# Substitutions in a nanobody designed against SoxY

The starting design is a 126-residue nanobody (VHH) that meets its target, the thiosulfate oxidation carrier protein SoxY from an unclassified *Bradyrhizobium*, mainly through CDR2. All structures and binding changes described here are computed rather than measured.

Target sequence: MDLVKQLTGKTPTASDRLHLVMPRSFPNGYTVPLTLAIDSPMTEADHVRHVSVLAPRNPLIEVATFHFLPQRSEPRVSTRIRLAEPQYVLAMAEMNDGTLLMTETWVEVATNGCK

Starting design: QVQLQESGGGLVQAGGSLTLSCAVSGLISSINAMGWFRQAPGKEREFVAAIRLEFGILYYTDSVKGRFTISRDNAKNTVFLQMNSLKPEDTAVYYCAALVSRRPTNVRDPDDYNYWGQGTQVTVSS

This is the structural model for those sequences.
Amino acid sequence: MDLVKQLTGKTPTASDRLHLVMPRSFPNGYTVPLTLAIDSPMTEADHVRHVSVLAPRNPLIEVATFHFLPQRSEPRVSTRIRLAEPQYVLAMAEMNDGTLLMTETWVEVATNGCK
Amino acid sequence: QVQLQESGGGLVQAGGSLTLSCAVSGLISSINAMGWFRQAPGKEREFVAAIRLEFGILYYTDSVKGRFTISRDNAKNTVFLQMNSLKPEDTAVYYCAALVSRRPTNVRDPDDYNYWGQGTQVTVSS
């Protein structure tokens, strides 16, 4: 079952307009840094409405959603999220015209913190 | 073990369409991504399209975006490549490939794929 189609009713195409930056490896899964950026002028005609972060291996798959307003918000977020185990983290952006942008990155998190 | 068998190749005039199919058998539950690659004479095998099966994310090389569509049959273990608006530059042997690794992989990198079909020739005449 396609996770994204189940959540949105759409099949997204990977896009280089949506940037998801996370460390390749982090010592634990409790406070993993994440930066999102979307290539958009943030005008009424071309802006991002929201970006969701999905962690398919977490108990709660929808980790966070960030909302943006044209001409008022920068299309950029820096935060920290919890990852239950090593996984691909997904970012999914809905643009003002309904276009669905998506990207993924692998994050390795230590299971026990000993190393 | 995964086995892949392509079909649907052939000769078509520029501007025409073809649908390639990839029948998948064996340990299908282990497959994390399916990809289409192509190789023209004298060139290295290049990425065309892929689908990450767990997430349903589609990937395309820039030269085929808007013309080619990768899809799968929900009830059958078949992956398709719909090729529209074909150009002579699309002439190549097209390969279906399966990626079974559970660790980080690059769906665009042919070296990350574990199983390959034998290929099907697509020839686009002017």

Numbering is sequential along each chain, not an antibody scheme. The binder's CDR2 spans positions including 52 to 59, lying against a target loop (Thr11 to Ala14) and two strands bearing Tyr88, Leu90, Met102 and Glu104. CDR3, including binder positions 103 to 105, reaches target Tyr88 and Trp106. Each variant is made from, and compared with, the best design so far, called the parent.

## 1. Arg52 and Tyr59

Threonine in place of Arg52 accompanies proline in place of Tyr59. Arg52 hydrogen-bonds to target Tyr88 and forms a salt bridge with Glu104, while Tyr59 hydrogen-bonds to the same glutamate. Against the target, this variant is predicted to perform far worse than the parent. No reliable pose emerges, plausibly because Glu104 loses both partners.

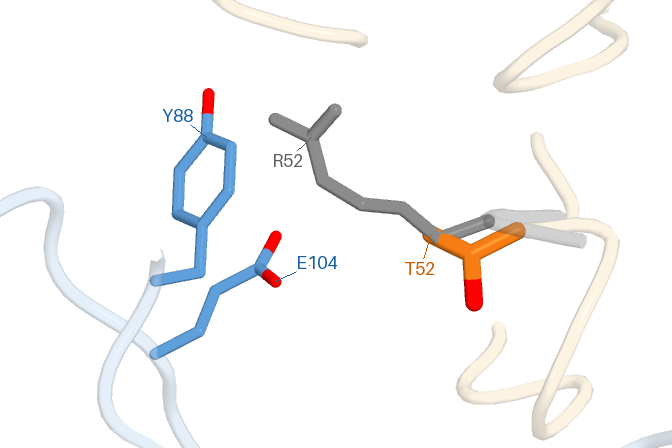
Threonine in place of Arg52, overlaid on the parent's pose near Tyr88 and Glu104, with the old side chain gray, the new one orange and target residues blue. Here and below, any dashes link polar atoms that lie close in one sampled model; some don't hold up in repeat predictions, and the text doesn't count them.

## 2. Leu53

Tryptophan replaces Leu53, which only grazes target Met1 and Asp2. Relative to the parent, the substitution weakens the predicted association. The pose becomes uncertain, which such marginal contacts do not explain.

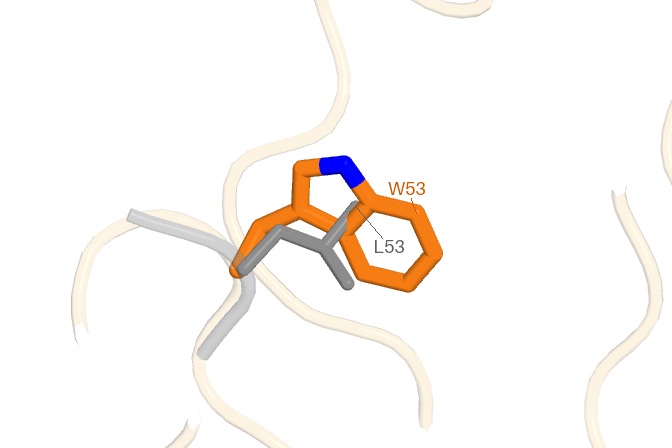
Tryptophan in place of Leu53, with no target residue near enough to draw.

## 3. Glu54 and Arg103

Glutamine replaces Glu54, which pairs with target Arg57, and phenylalanine replaces Arg103, which brushes target Tyr88 and Trp106. Predicted binding falls below the parent's. The binder cannot be placed confidently, and either substitution could be responsible.

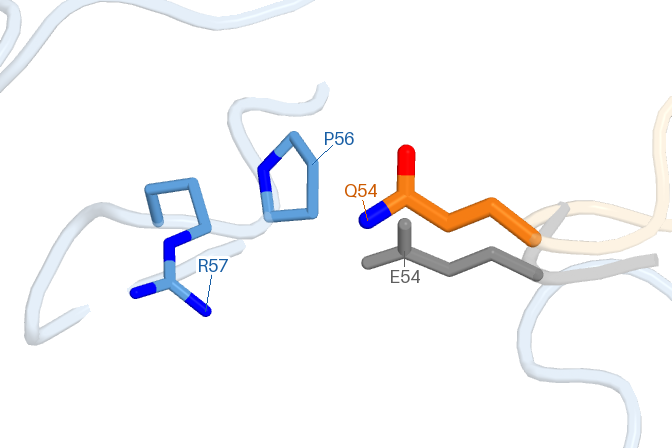
Glutamine in place of Glu54, near target Pro56 and Arg57.

## 4. Tyr59

Arginine replaces Tyr59, which rests on target Ala14 and hydrogen-bonds to Glu104. This variant is predicted to perform worse than the parent, and its pose is unresolved. A charge complementary to Glu104 seems a poor substitute for a ring that packs while positioning a hydroxyl.

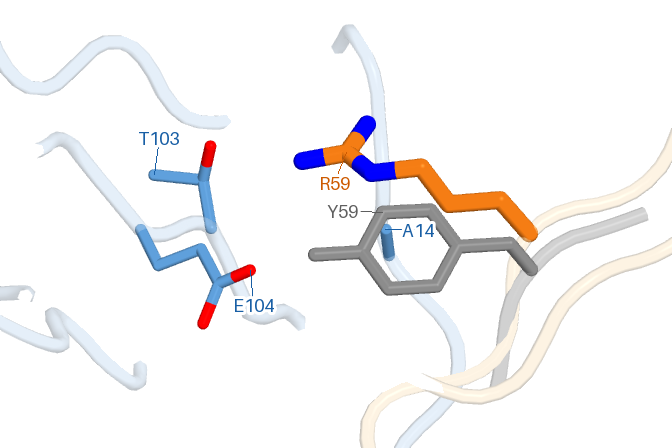
Arginine in place of Tyr59, near target Ala14, Thr103 and Glu104.

## 5. Gly56 and Tyr59

Asparagine replaces Gly56, which skims target Asp2, Thr11 and Pro12, and proline replaces Tyr59, the partner of target Ala14 and Glu104. The modelled association weakens sharply, leaving no dependable pose. Proline lacks both tyrosine's hydroxyl and a backbone NH, though losing glycine's flexibility may also matter.

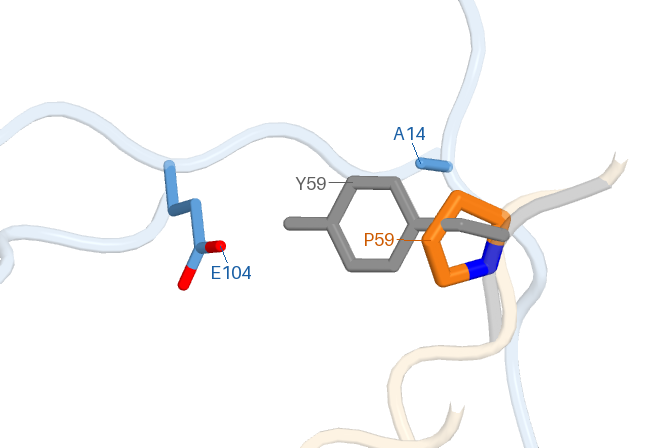
Proline in place of Tyr59, overlaid on the parent's pose near target Ala14 and Glu104.

## 6. Glu54 and Tyr59

Tryptophan replaces Glu54, the salt-bridge partner of target Arg57, and methionine replaces Tyr59, which contacts target Ala14 and Glu104. Predicted binding drops far below the parent's, with no settled pose. Methionine cannot reproduce the hydrogen bond to Glu104, but its effect is inseparable from tryptophan's.

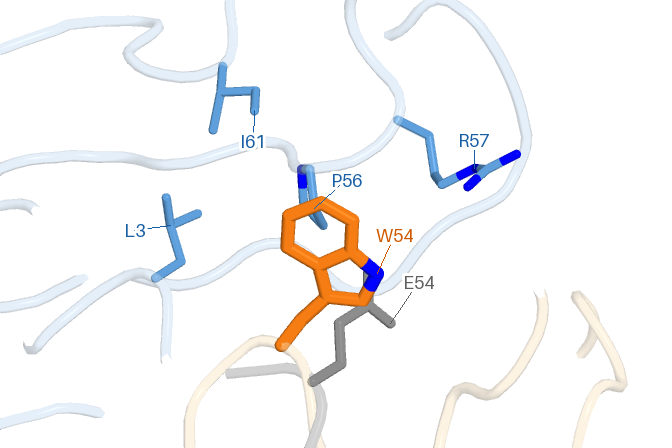
Tryptophan in place of Glu54, near target Leu3, Pro56, Arg57 and Ile61.

## 7. Ile57

Arginine replaces Ile57, which packs against target Ala14 and Met102. The variant is expected to perform far worse than the parent. No convincing complex forms, probably because this nonpolar patch accommodates a charged group poorly.

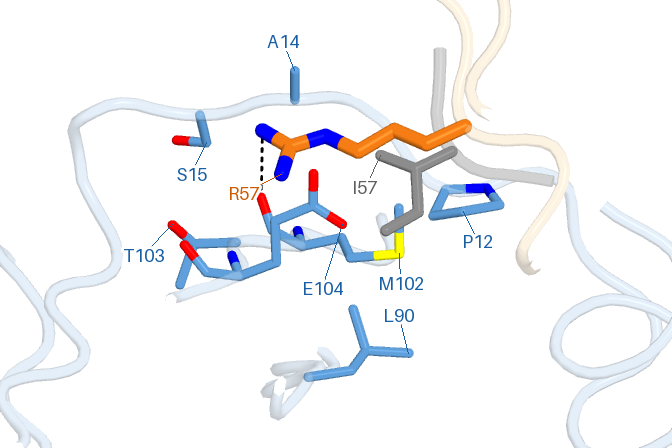
Arginine in place of Ile57, near target Ala14, Leu90, Met102 and Glu104.

## 8. Ile57

Methionine replaces Ile57 at the same contact with target Ala14 and Met102. The predicted association strengthens greatly, and this variant becomes the parent.

Met57 keeps both contacts and adds target Pro12, Thr13, Thr103 and Glu104. An unbranched, flexible, uncharged side chain apparently fills the space between loop and strand better. Nearby, binder Glu54 gains packing on target Tyr88 and binder Phe55 on Val4, while binder Thr105 loses its backbone hydrogen bond to Tyr88.

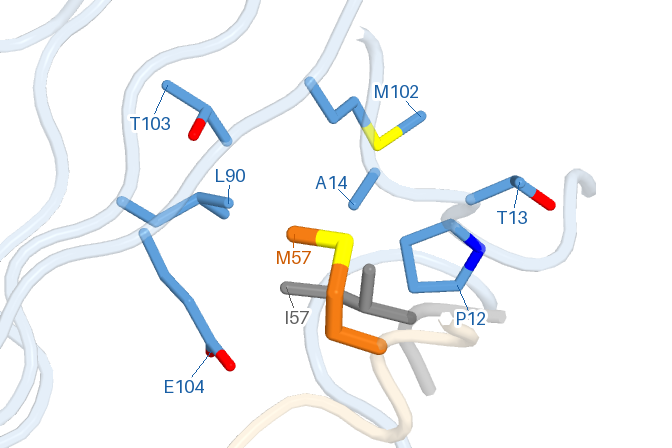
Methionine in place of Ile57, among target Pro12 to Ala14, Leu90 and Met102 to Glu104.

## 9. Phe55 and Tyr59

Tyrosine in place of Phe55 accompanies glutamate in place of Tyr59. Phe55 sits among target Leu3, Val4, Pro56, Tyr88 and Leu90, and Tyr59 contacts target Ala14 and Glu104. Computed binding falls steeply, and the pose is undetermined. Glu59 may repel Glu104, and the added hydroxyl may crowd the hydrophobic site.

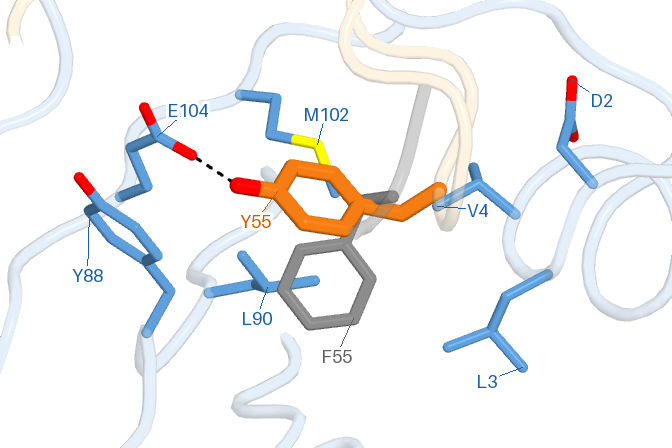
Tyrosine in place of Phe55, near target Leu3, Val4, Tyr88 and Leu90.

## 10. Phe55

Arginine replaces Phe55 within the same cluster, which includes target Val4, Tyr88 and Leu90. The variant is predicted to perform far worse than the parent and has no trustworthy pose. Burying a long, charged side chain here is probably costly.

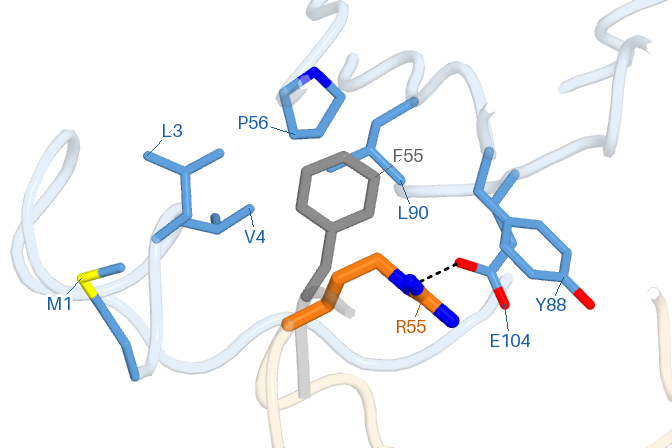
Arginine in place of Phe55, near target Leu3, Val4, Pro56, Tyr88 and Leu90.

## 11. Phe55 and Thr105

Serine replaces Phe55 in that cluster, and alanine replaces Thr105, which lightly contacts target Tyr88. The predicted association is essentially unchanged, and the parent is retained.

Ser55 packs only on target Leu90 but forms backbone hydrogen bonds with Leu3 and Val4. Binder Glu54 also bonds to the Leu3 backbone, and Ala105 makes a backbone hydrogen bond to target Tyr88. These bonds may offset the lost aromatic packing.

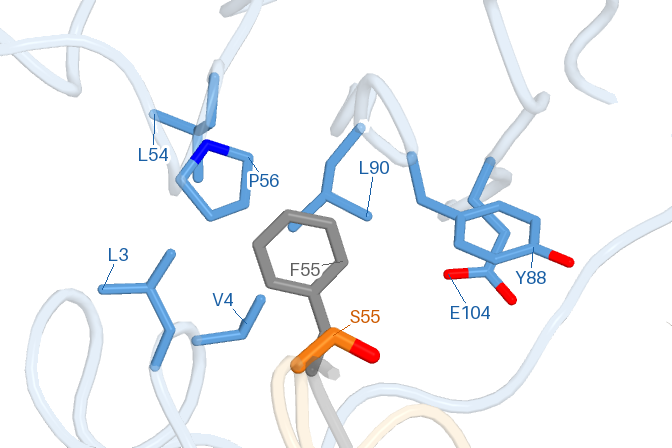
Serine in place of Phe55, near target Leu3, Val4, Tyr88 and Leu90.

## 12. Leu58

Phenylalanine replaces Leu58, which packs on target Thr11 and Thr13 and pairs with Pro12 and Ala14 through backbone hydrogen bonds. Expected binding is far below the parent's, with no clear pose. A rigid ring may prevent the close approach that backbone pairing requires.

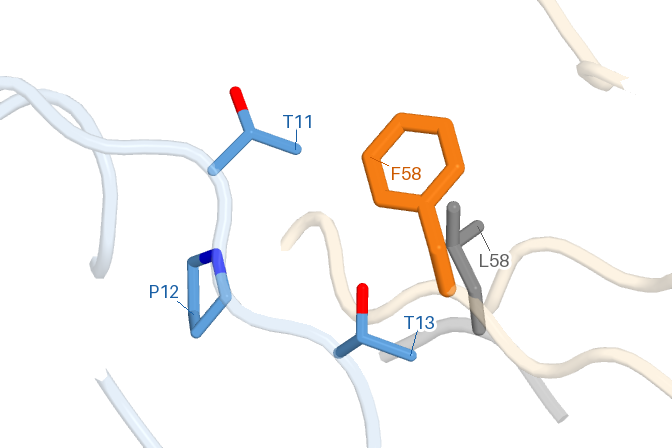
Phenylalanine in place of Leu58, beside target Thr11, Pro12 and Thr13.

## 13. Leu58

Tyrosine replaces Leu58 against the same target loop, Thr11 to Ala14. This variant is predicted to perform far worse than the parent. The pose is again uncertain, suggesting that aromatic bulk is the difficulty, with or without a hydroxyl.

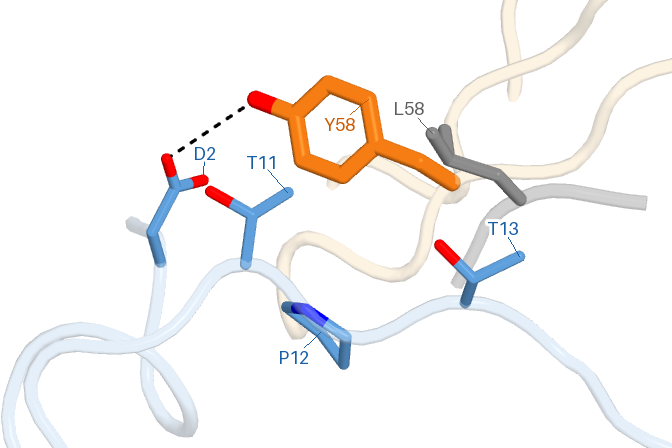
Tyrosine in place of Leu58, beside target Asp2 and Thr11 to Thr13.

## 14. Pro104

Aspartate replaces Pro104, which packs on target Arg24 and Trp106. The modelled association strengthens, and this variant becomes the parent.

Asp104 keeps both contacts and adds a salt bridge with Arg24, the likely source of the gain. Binder Arg103 also acquires a backbone hydrogen bond to target Tyr88.

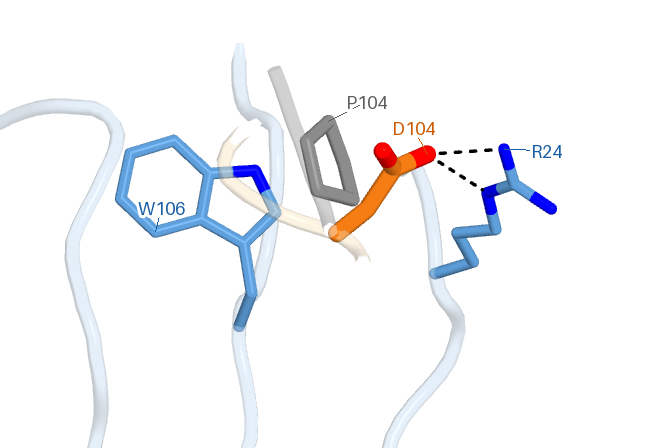
Aspartate in place of Pro104, near target Arg24 and Trp106.

## 15. Arg103

Leucine replaces Arg103, which packs on target Tyr88 and Trp106 and makes a backbone hydrogen bond to Tyr88. Predicted binding drops far below the parent's.

Leu103 retains only Trp106. New hydrogen bonds appear elsewhere, but binder Arg52 loses its salt bridge with target Glu104, and binder Glu54 and Phe55 lose packing on target Tyr88 and Pro56, respectively. The cost therefore seems to extend into CDR2.

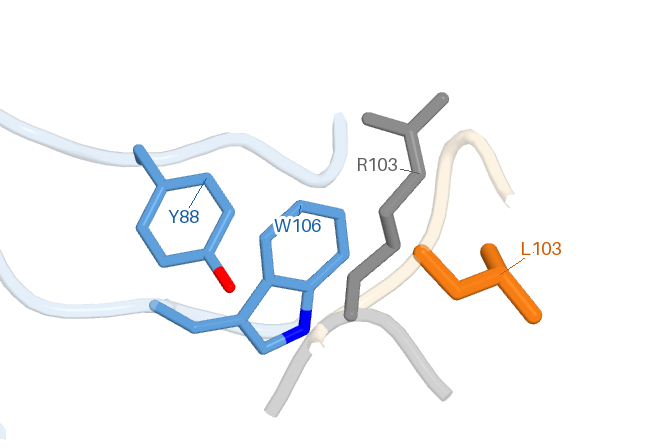
Leucine in place of Arg103, near target Tyr88 and Trp106.

## 16. Glu54 and Arg103

Tyrosine in place of Glu54 accompanies leucine in place of Arg103. In the parent, both original residues pack on target Tyr88, and Arg103 also contacts Trp106. The variant is predicted to perform better and becomes the parent, carrying both substitutions forward.

Tyr54 packs on target Met1, Pro56 and Tyr88 and forms a backbone hydrogen bond with Met1. Leu103 packs on Trp106 and this time keeps the backbone bond to Tyr88. Comparison with variant 15 credits Tyr54 in this background, perhaps because its ring steadies CDR2. Whether Leu103 contributes is unknown.

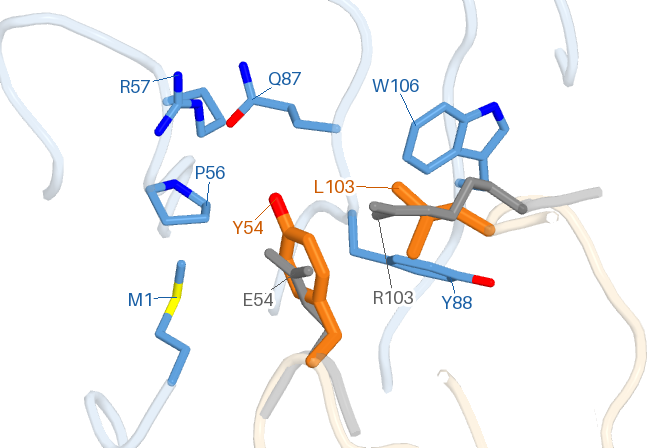
Tyrosine in place of Glu54 and leucine in place of Arg103, near target Met1, Pro56, Tyr88 and Trp106.

## 17. Arg52 and Gly56

Lysine replaces Arg52, which engages target Tyr88 and Glu104, and serine replaces Gly56, which grazes target Met1, Thr11 and Pro12. The predicted association weakens, so the parent stands.

Lys52 preserves the salt bridge and packing but loses the hydrogen bond to Tyr88, while Ser56 remains peripheral. Arginine's branched guanidinium may serve two partners better than a single amine, although serine could also strain the loop.

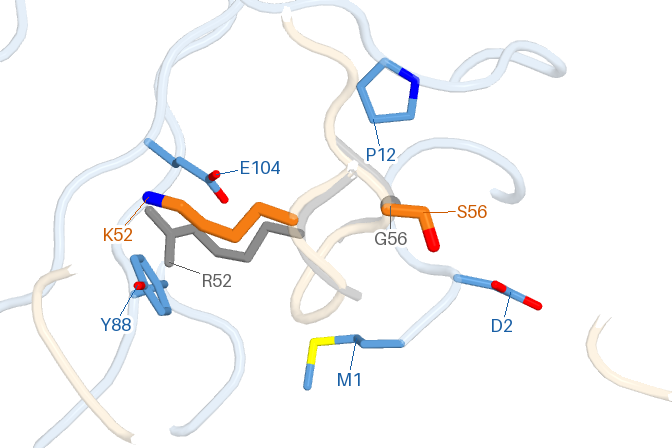
Lysine in place of Arg52 and serine in place of Gly56, near target Met1, Pro12, Tyr88 and Glu104.

## Final design and target preferences

The best design is variant 16, carrying Tyr54, Met57, Leu103 and Asp104. Its interface is modelled with confidence, and it is predicted to bind far better than the starting design.

Final design: QVQLQESGGGLVQAGGSLTLSCAVSGLISSINAMGWFRQAPGKEREFVAAIRLYFGMLYYTDSVKGRFTISRDNAKNTVFLQMNSLKPEDTAVYYCAALVSRLDTNVRDPDDYNYWGQGTQVTVSS

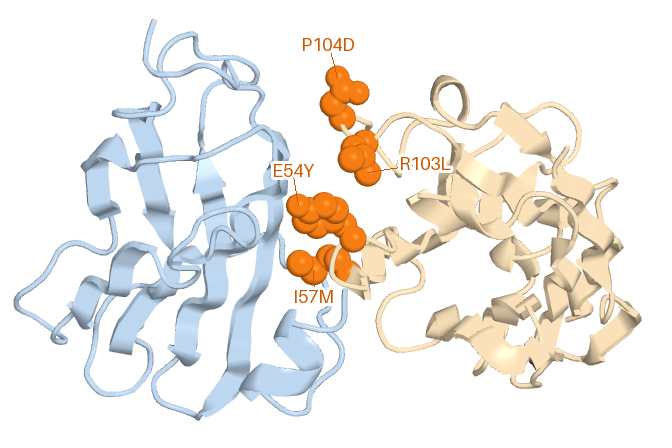
The final complex, with the target pale blue, the binder pale orange and side chains that differ from the start as orange spheres.

The predictions favor an interface carried by CDR2. Flexible, nonpolar Met57 fits between the target's Pro12 to Ala14 loop and its Met102 to Glu104 strand, while Leu58 pairs with that loop's backbone. Binder Arg52 and Tyr59 supply polar partners for target Glu104, and every variant altering either fares worse. Binder Tyr54 and Phe55 cover the surface around target Pro56 and Tyr88, although serine at 55 is tolerated alongside Ala105. In CDR3, an acidic residue at 104 complements target Arg24.

The predictions disfavor arginine at binder positions 55, 57 and 59, aromatic rings at 58, tryptophan at 53, and leucine at 103 without Tyr54.